Substitutions in a nanobody modelled against a Rhodospirillales nucleotidyl transferase domain

The target was a polymerase nucleotidyl transferase domain-containing protein from Rhodospirillales, of which the sequence used may be a single domain. The site spanned helices, strands and loops, and combined acidic side chains with aromatic and aliphatic surfaces.

Target sequence: MNHGLTPSHITIIADVLAPFALQIERVGLFGSRATGTQKPGSDIDLVLYGPLTEAMVDRLWTRFTESLLPVSVDVVAYALIQWPALQRHIDSTMLPLLSQQDLIRLGQKAA

Starting nanobody (VHH) sequence: QVQLVESGGGLVQAGGSLRLSCAASGSLADMNSVGWYRQAPGKQREVVATSYYNGITRYADSVKGRFTISRDNDKNTVDLQMNNLKPEDTADYYCRAKEYEYDGGSYSYWGQGTQVTVSS

The two are predicted to dock like this:
Amino acid sequence: MNHGLTPSHITIIADVLAPFALQIERVGLFGSRATGTQKPGSDIDLVLYGPLTEAMVDRLWTRFTESLLPVSVDVVAYALIQWPALQRHIDSTMLPLLSQQDLIRLGQKAA
Amino acid sequence: QVQLVESGGGLVQAGGSLRLSCAASGSLADMNSVGWYRQAPGKQREVVATSYYNGITRYADSVKGRFTISRDNDKNTVDLQMNNLKPEDTADYYCRAKEYEYDGGSYSYWGQGTQVTVSS
């Protein structure tokens, strides 16, 4: 499955998520990039697993809109989903992207 | 297929206000999110404001406190009230609606855009 993200894009995603790495158990893609149906301008749709609050998601949304990523990012906390159709879509399409350890490692500047 | 048509763009002096409206041919209530994007010349399209299925609204930091997104299910519209406009708000503004299907489909519908020009 080709999600169309470069290593540079993944590094930026990890940098944006790093302040909340301890609350993020894992990161997945959903939507068109998870199914390989994306166009070059398609959103990055991210689902975050873990004990996240709406305030954390709001801050992450803002950090993504200020990042150097060339496309829009939708960020969803799995534990906060209230719409069964969205939950079913994520459950059927999710493609693992980053682990908590990846976030911790990529978020640190020193070896 | 859902068609989106924007209106309300124009020329306004800095500090002024405009109200953009997006009319849809299909039900916006069935969308995961509806929102407004903008694109200035030579720049990539960026999100301005989004209204989600659960009533949450989100705004780019550059417009927080100045712009308000609202949805009217009776008129099947989503509006963007833009106050205290600045020259850097000059852009083509696009309405977008997004839905997800169970089978893995992800569909976005875009309007044709409405031009906003803010003169100093």

All structures and outcomes described here came from computation, and none was checked by experiment. Residues were numbered sequentially along each chain, not by an antibody scheme. Each mutant carried a substitution in the binder and was compared with the baseline, the best design up to that point.

K98N, in CDR3, came out far behind in the prediction. Binder K98 had formed salt bridges with target D43, D45 and D74, and the mutant could not be placed on the target with confidence. A short, neutral asparagine probably could neither reach this acidic cluster nor offset its charge.

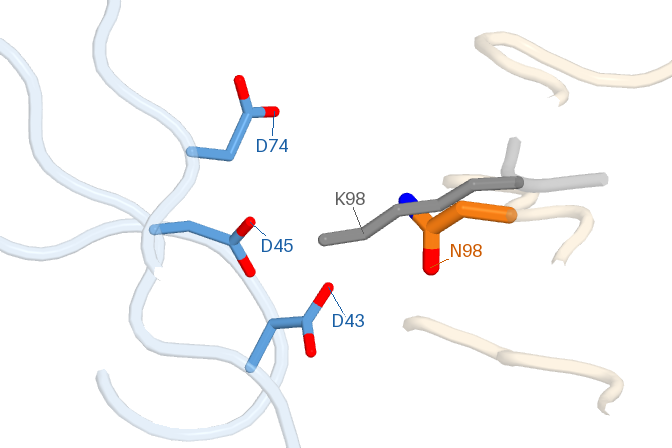
K98N beside target D43, D45 and D74, with the old side chain in gray, the new one in orange and target residues in blue. These views use one predicted model apiece and draw its polar contacts as dashes; the text follows the consensus of the predictions, so the two can differ.

S106K, also in CDR3, was predicted to bind much more weakly. The serine had rested against target G31 and S32, whereas the lysine mutant had no reliable binding mode. A long side chain may not fit so near the target backbone, even with acidic residues in the vicinity.

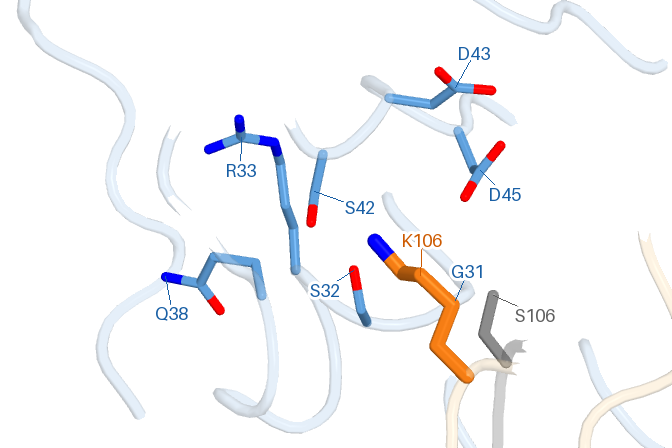
S106K laid onto the baseline pose, near target G31, S32, R33, D43 and D45.

Y100S fell far behind the baseline in the prediction. In CDR3, Y100 had lain against target F30, G31, D45, L86 and H89 and hydrogen-bonded to D45. No dependable complex emerged with serine, which kept a hydroxyl but presumably lacked the bulk and reach to serve this partly hydrophobic patch.

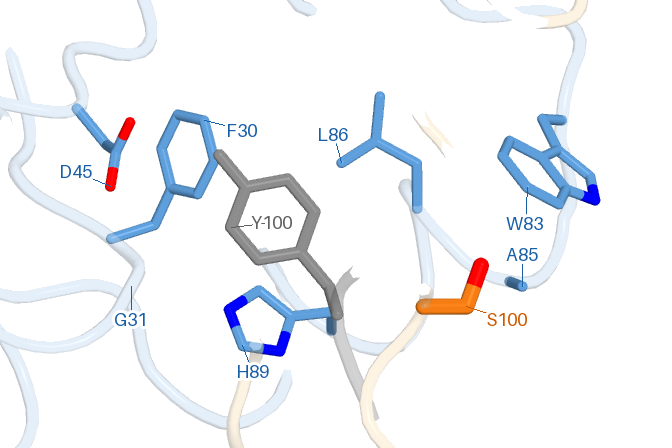
Y100S laid onto the baseline pose, with target F30, G31, D45, L86 and H89.

With Y53T, in CDR2, predicted binding was weaker. The tyrosine had hydrogen-bonded to the backbone of target Q82 and packed against W83 and L86. The mutant's placement was uncertain, and threonine was probably too short to take over either role.

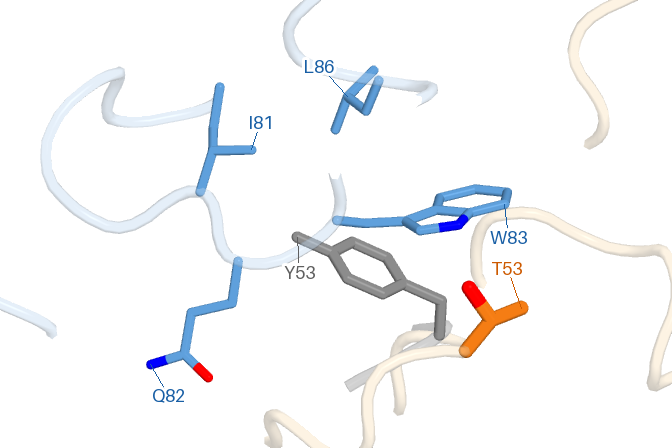
Y53T with target I81, Q82, W83 and L86.

R58L, in CDR2, was predicted to bind far more weakly. Binder R58 had paired with target E54 and D58 while lying against W61, as suits a long side chain with a positively charged tip. Leucine offered only hydrophobic surface, which may explain why no trustworthy complex was obtained.

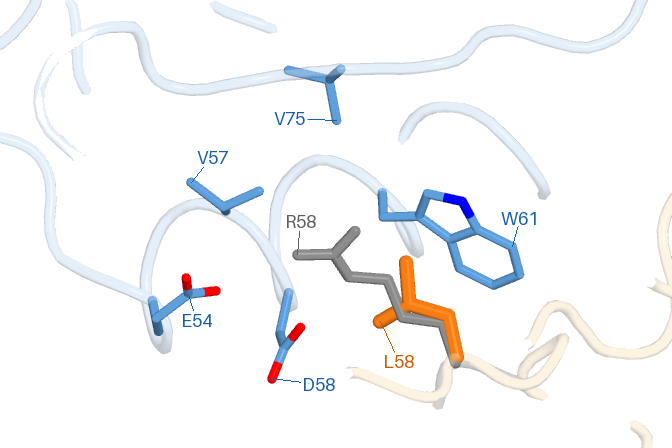
R58L laid onto the baseline pose, with target E54, V57, D58 and W61.

Y59R, at the next CDR2 position, came out ahead in the prediction and became the baseline. Tyrosine and arginine alike only grazed target W61, so the contacts did not explain the gain. Added positive charge may have suited the acidic site, although no new salt bridge appeared.

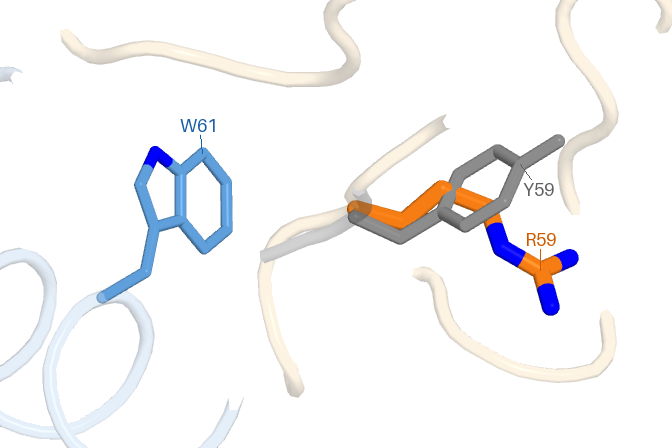
Y59R near target W61.

G105I, in CDR3, came out far behind this new baseline in the prediction. The glycine had made only marginal contact with target H89, yet isoleucine left the binding mode unresolved. The loop may have needed glycine's backbone freedom, or lacked room for a branched side chain.

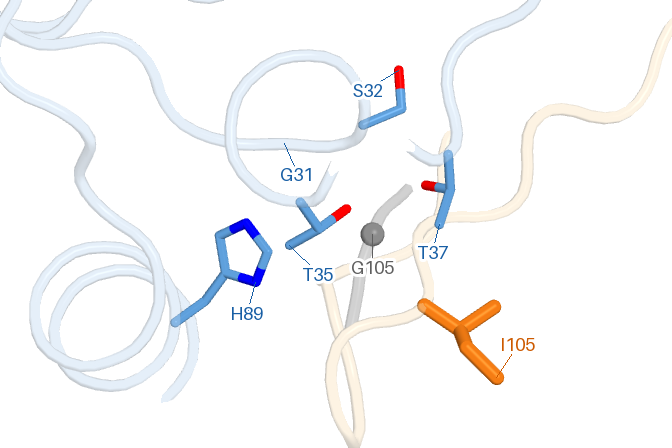
G105I laid onto the baseline pose, near target G31, S32, T35, T37 and H89.

E101D, in CDR3, was predicted to bind more tightly and was carried forward with Y59R. Both residues hydrogen-bonded to target H89 through their own backbone, and the negative charge was retained. The shorter side chain might have suited the loop's conformation, but the contacts offered no explanation.

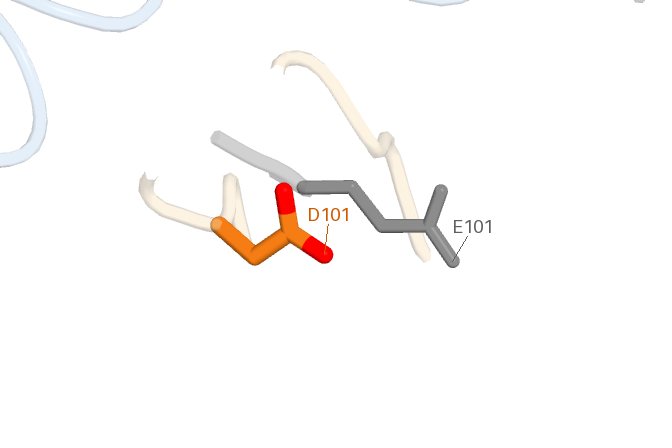
E101D, with no target residue close enough to be drawn.

K98N, now made on the Y59R/E101D baseline, again came out far behind in the prediction. With the lysine that had bridged target D43, D45 and D74 removed, the complex was once more poorly defined. The gains elsewhere evidently did not make up for it.

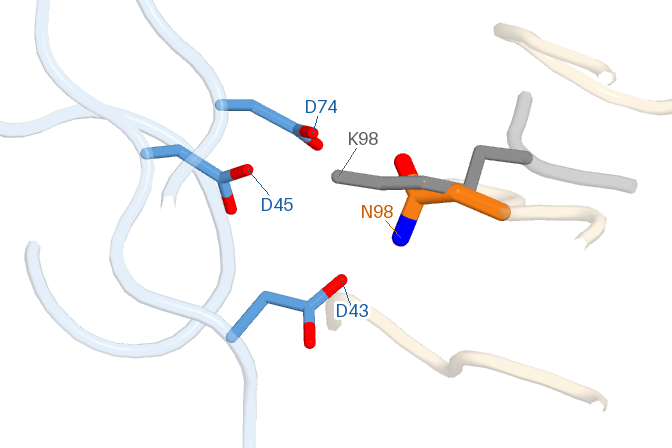
K98N in the Y59R/E101D background, with target D43, D45 and D74.

Y53F was predicted to bind much more weakly. In the baseline, Y53 packed against target Q82, W83 and L86 and hydrogen-bonded to the Q82 backbone. Phenylalanine kept the ring but gave no convincing binding mode. Since the two differ only by a hydroxyl, that hydrogen bond was probably important.

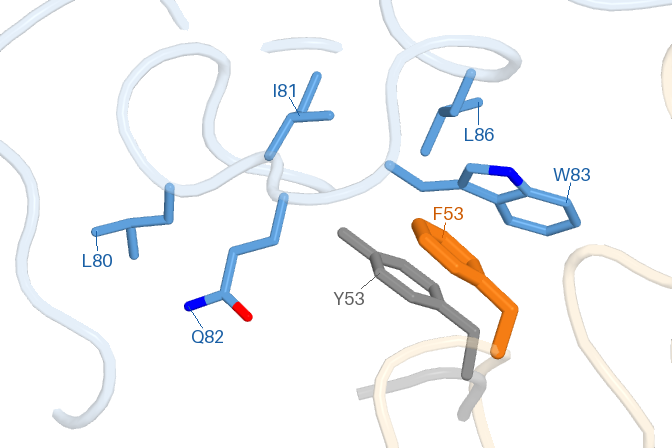
Y53F with target L80, I81, Q82, W83 and L86.

D30T, in CDR1, came out about level in the prediction, and the baseline was kept. Aspartate and threonine each merely brushed target W83, suggesting that the charge at this peripheral position contributed little.

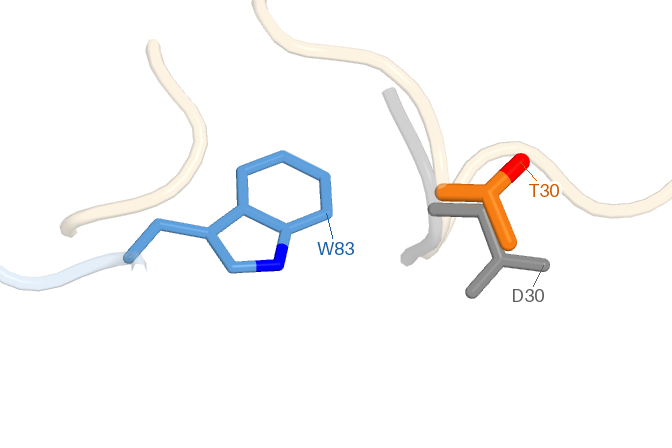
D30T near target W83.

D30L likewise left predicted binding essentially unchanged and was not adopted. Leucine was no more engaged with target W83 than aspartate had been. The position seemed too far out for a hydrophobic side chain to profit from the tryptophan.

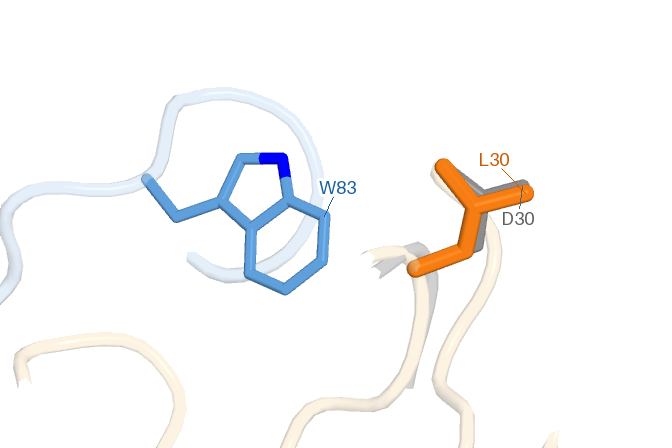
D30L near target W83.

For Y53L, the prediction put the mutant far behind. Leucine had neither the ring that lay against target Q82, W83 and L86 nor a group to bond with the Q82 backbone, and the complex could not be modelled reliably. Together, the mutants at this position suggested a need for a hydroxyl held at the end of a ring, although they did not explain why threonine had cost less against its own baseline.

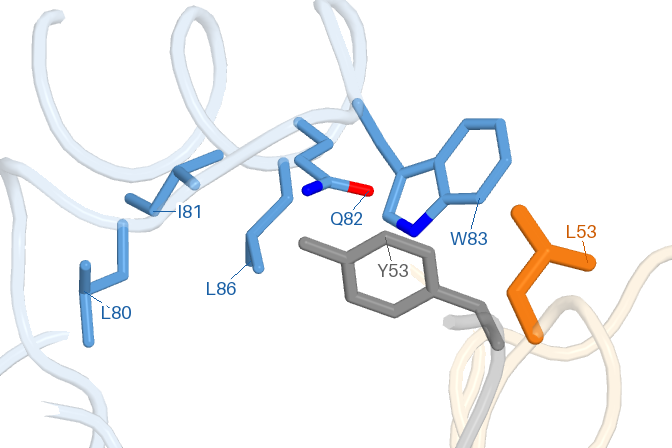
Y53L with target L80, I81, Q82, W83 and L86.

Y100W was predicted to bind far more weakly. Tryptophan still touched target F30 and L86, but exchanged G31 and H89 for D74 and V76 and lost the hydrogen bond to D45. The binder also shifted on the target. Its Y52 lost hydrogen bonds to target W61 and D74, packing against W61 instead, and its framework residue V47 came away from W61. Binder N32 gained a hydrogen bond to target D74, and binder I56 met target V57, but these apparently did not compensate. Given the serine result, the site seemed to require tyrosine's particular size and hydroxyl placement.

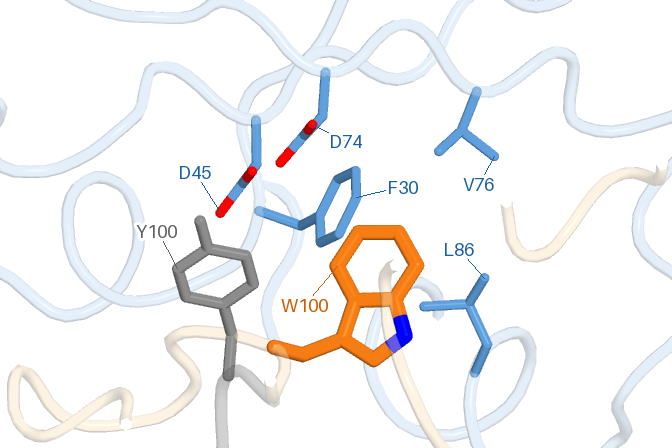
Y100W with the old binder laid onto the new pose, showing target F30, D45, D74, V76 and L86.

S106Q came out behind in the prediction. Glutamine lay against target G31, as serine had, but other parts of CDR3 changed. Binder Y100 lost its hydrogen bond to target D45, and the backbone hydrogen bond to target H89 passed from binder D101 to G104. As with lysine, a longer side chain appeared difficult to accommodate here.

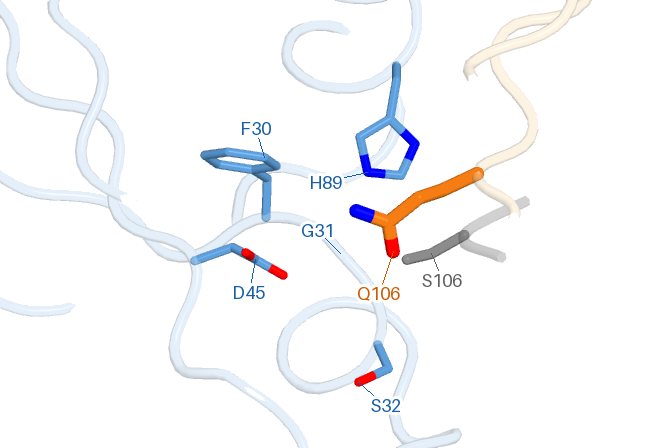
S106Q with target F30, G31, S32, D45 and H89.

N32Y, in CDR1, was predicted to bind more tightly and became the baseline. By this stage the asparagine made only glancing contact with target D74, W83 and L86, whereas tyrosine packed against V76 and L86. Its ring probably covered hydrophobic surface that the small polar residue had left unused.

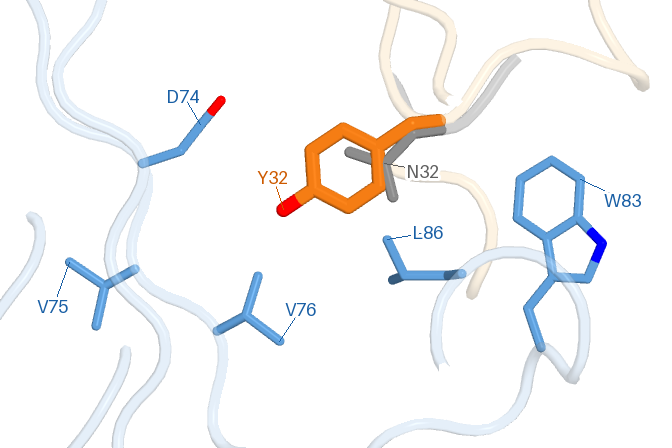
N32Y with target D74, V75, V76, W83 and L86.

The best design overall was N32Y/Y59R/E101D. It came out far ahead of the starting nanobody in the prediction, and its interface was modelled with confidence.

Final nanobody sequence: QVQLVESGGGLVQAGGSLRLSCAASGSLADMYSVGWYRQAPGKQREVVATSYYNGITRRADSVKGRFTISRDNDKNTVDLQMNNLKPEDTADYYCRAKEYDYDGGSYSYWGQGTQVTVSS

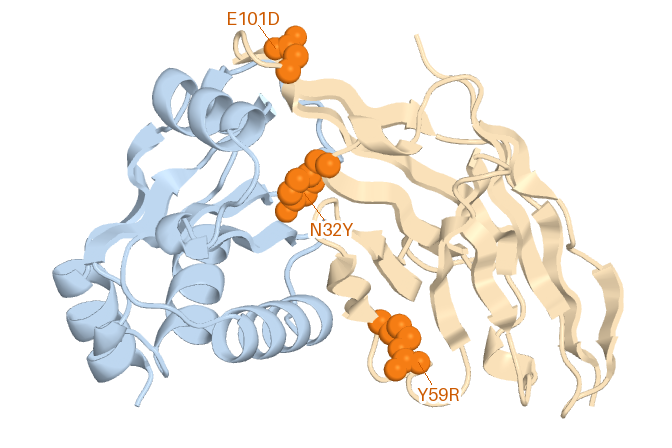
The final complex, with the target in pale blue, the binder in pale orange and the side chains that differ from the start as orange spheres.

The predictions favored a binder that met this target's acidic patches with long, positively charged side chains: K98 against target D43, D45 and D74, and R58 against target E54 and D58 beside W61. They also favored tyrosines where hydrophobic surface adjoined a hydrogen-bond partner. Binder Y100 lay against target F30 and L86 while bonding to D45, and binder Y53 lay against target W83 and L86 while bonding to the Q82 backbone. A tyrosine at binder position 32 added packing on target V76 and L86. Binder Y52, R96 and Y102 also engaged the target in the final model, at W61 and D74, at D43 and at R88, respectively, but were never varied.

Small residues were preferred at binder positions 105 and 106, where glycine and serine hydrogen-bonded in the final model to target H89 and the target S32 backbone, respectively. Arginine at binder position 59 and aspartate at 101 were favored for reasons the contacts did not reveal, and position 30 was indifferent to the substitutions tried. The changes to avoid, according to the predictions, were removing the positive charge at 58 or 98, replacing the tyrosine at 53 or 100 even with another aromatic residue, and adding bulk at 105 or 106.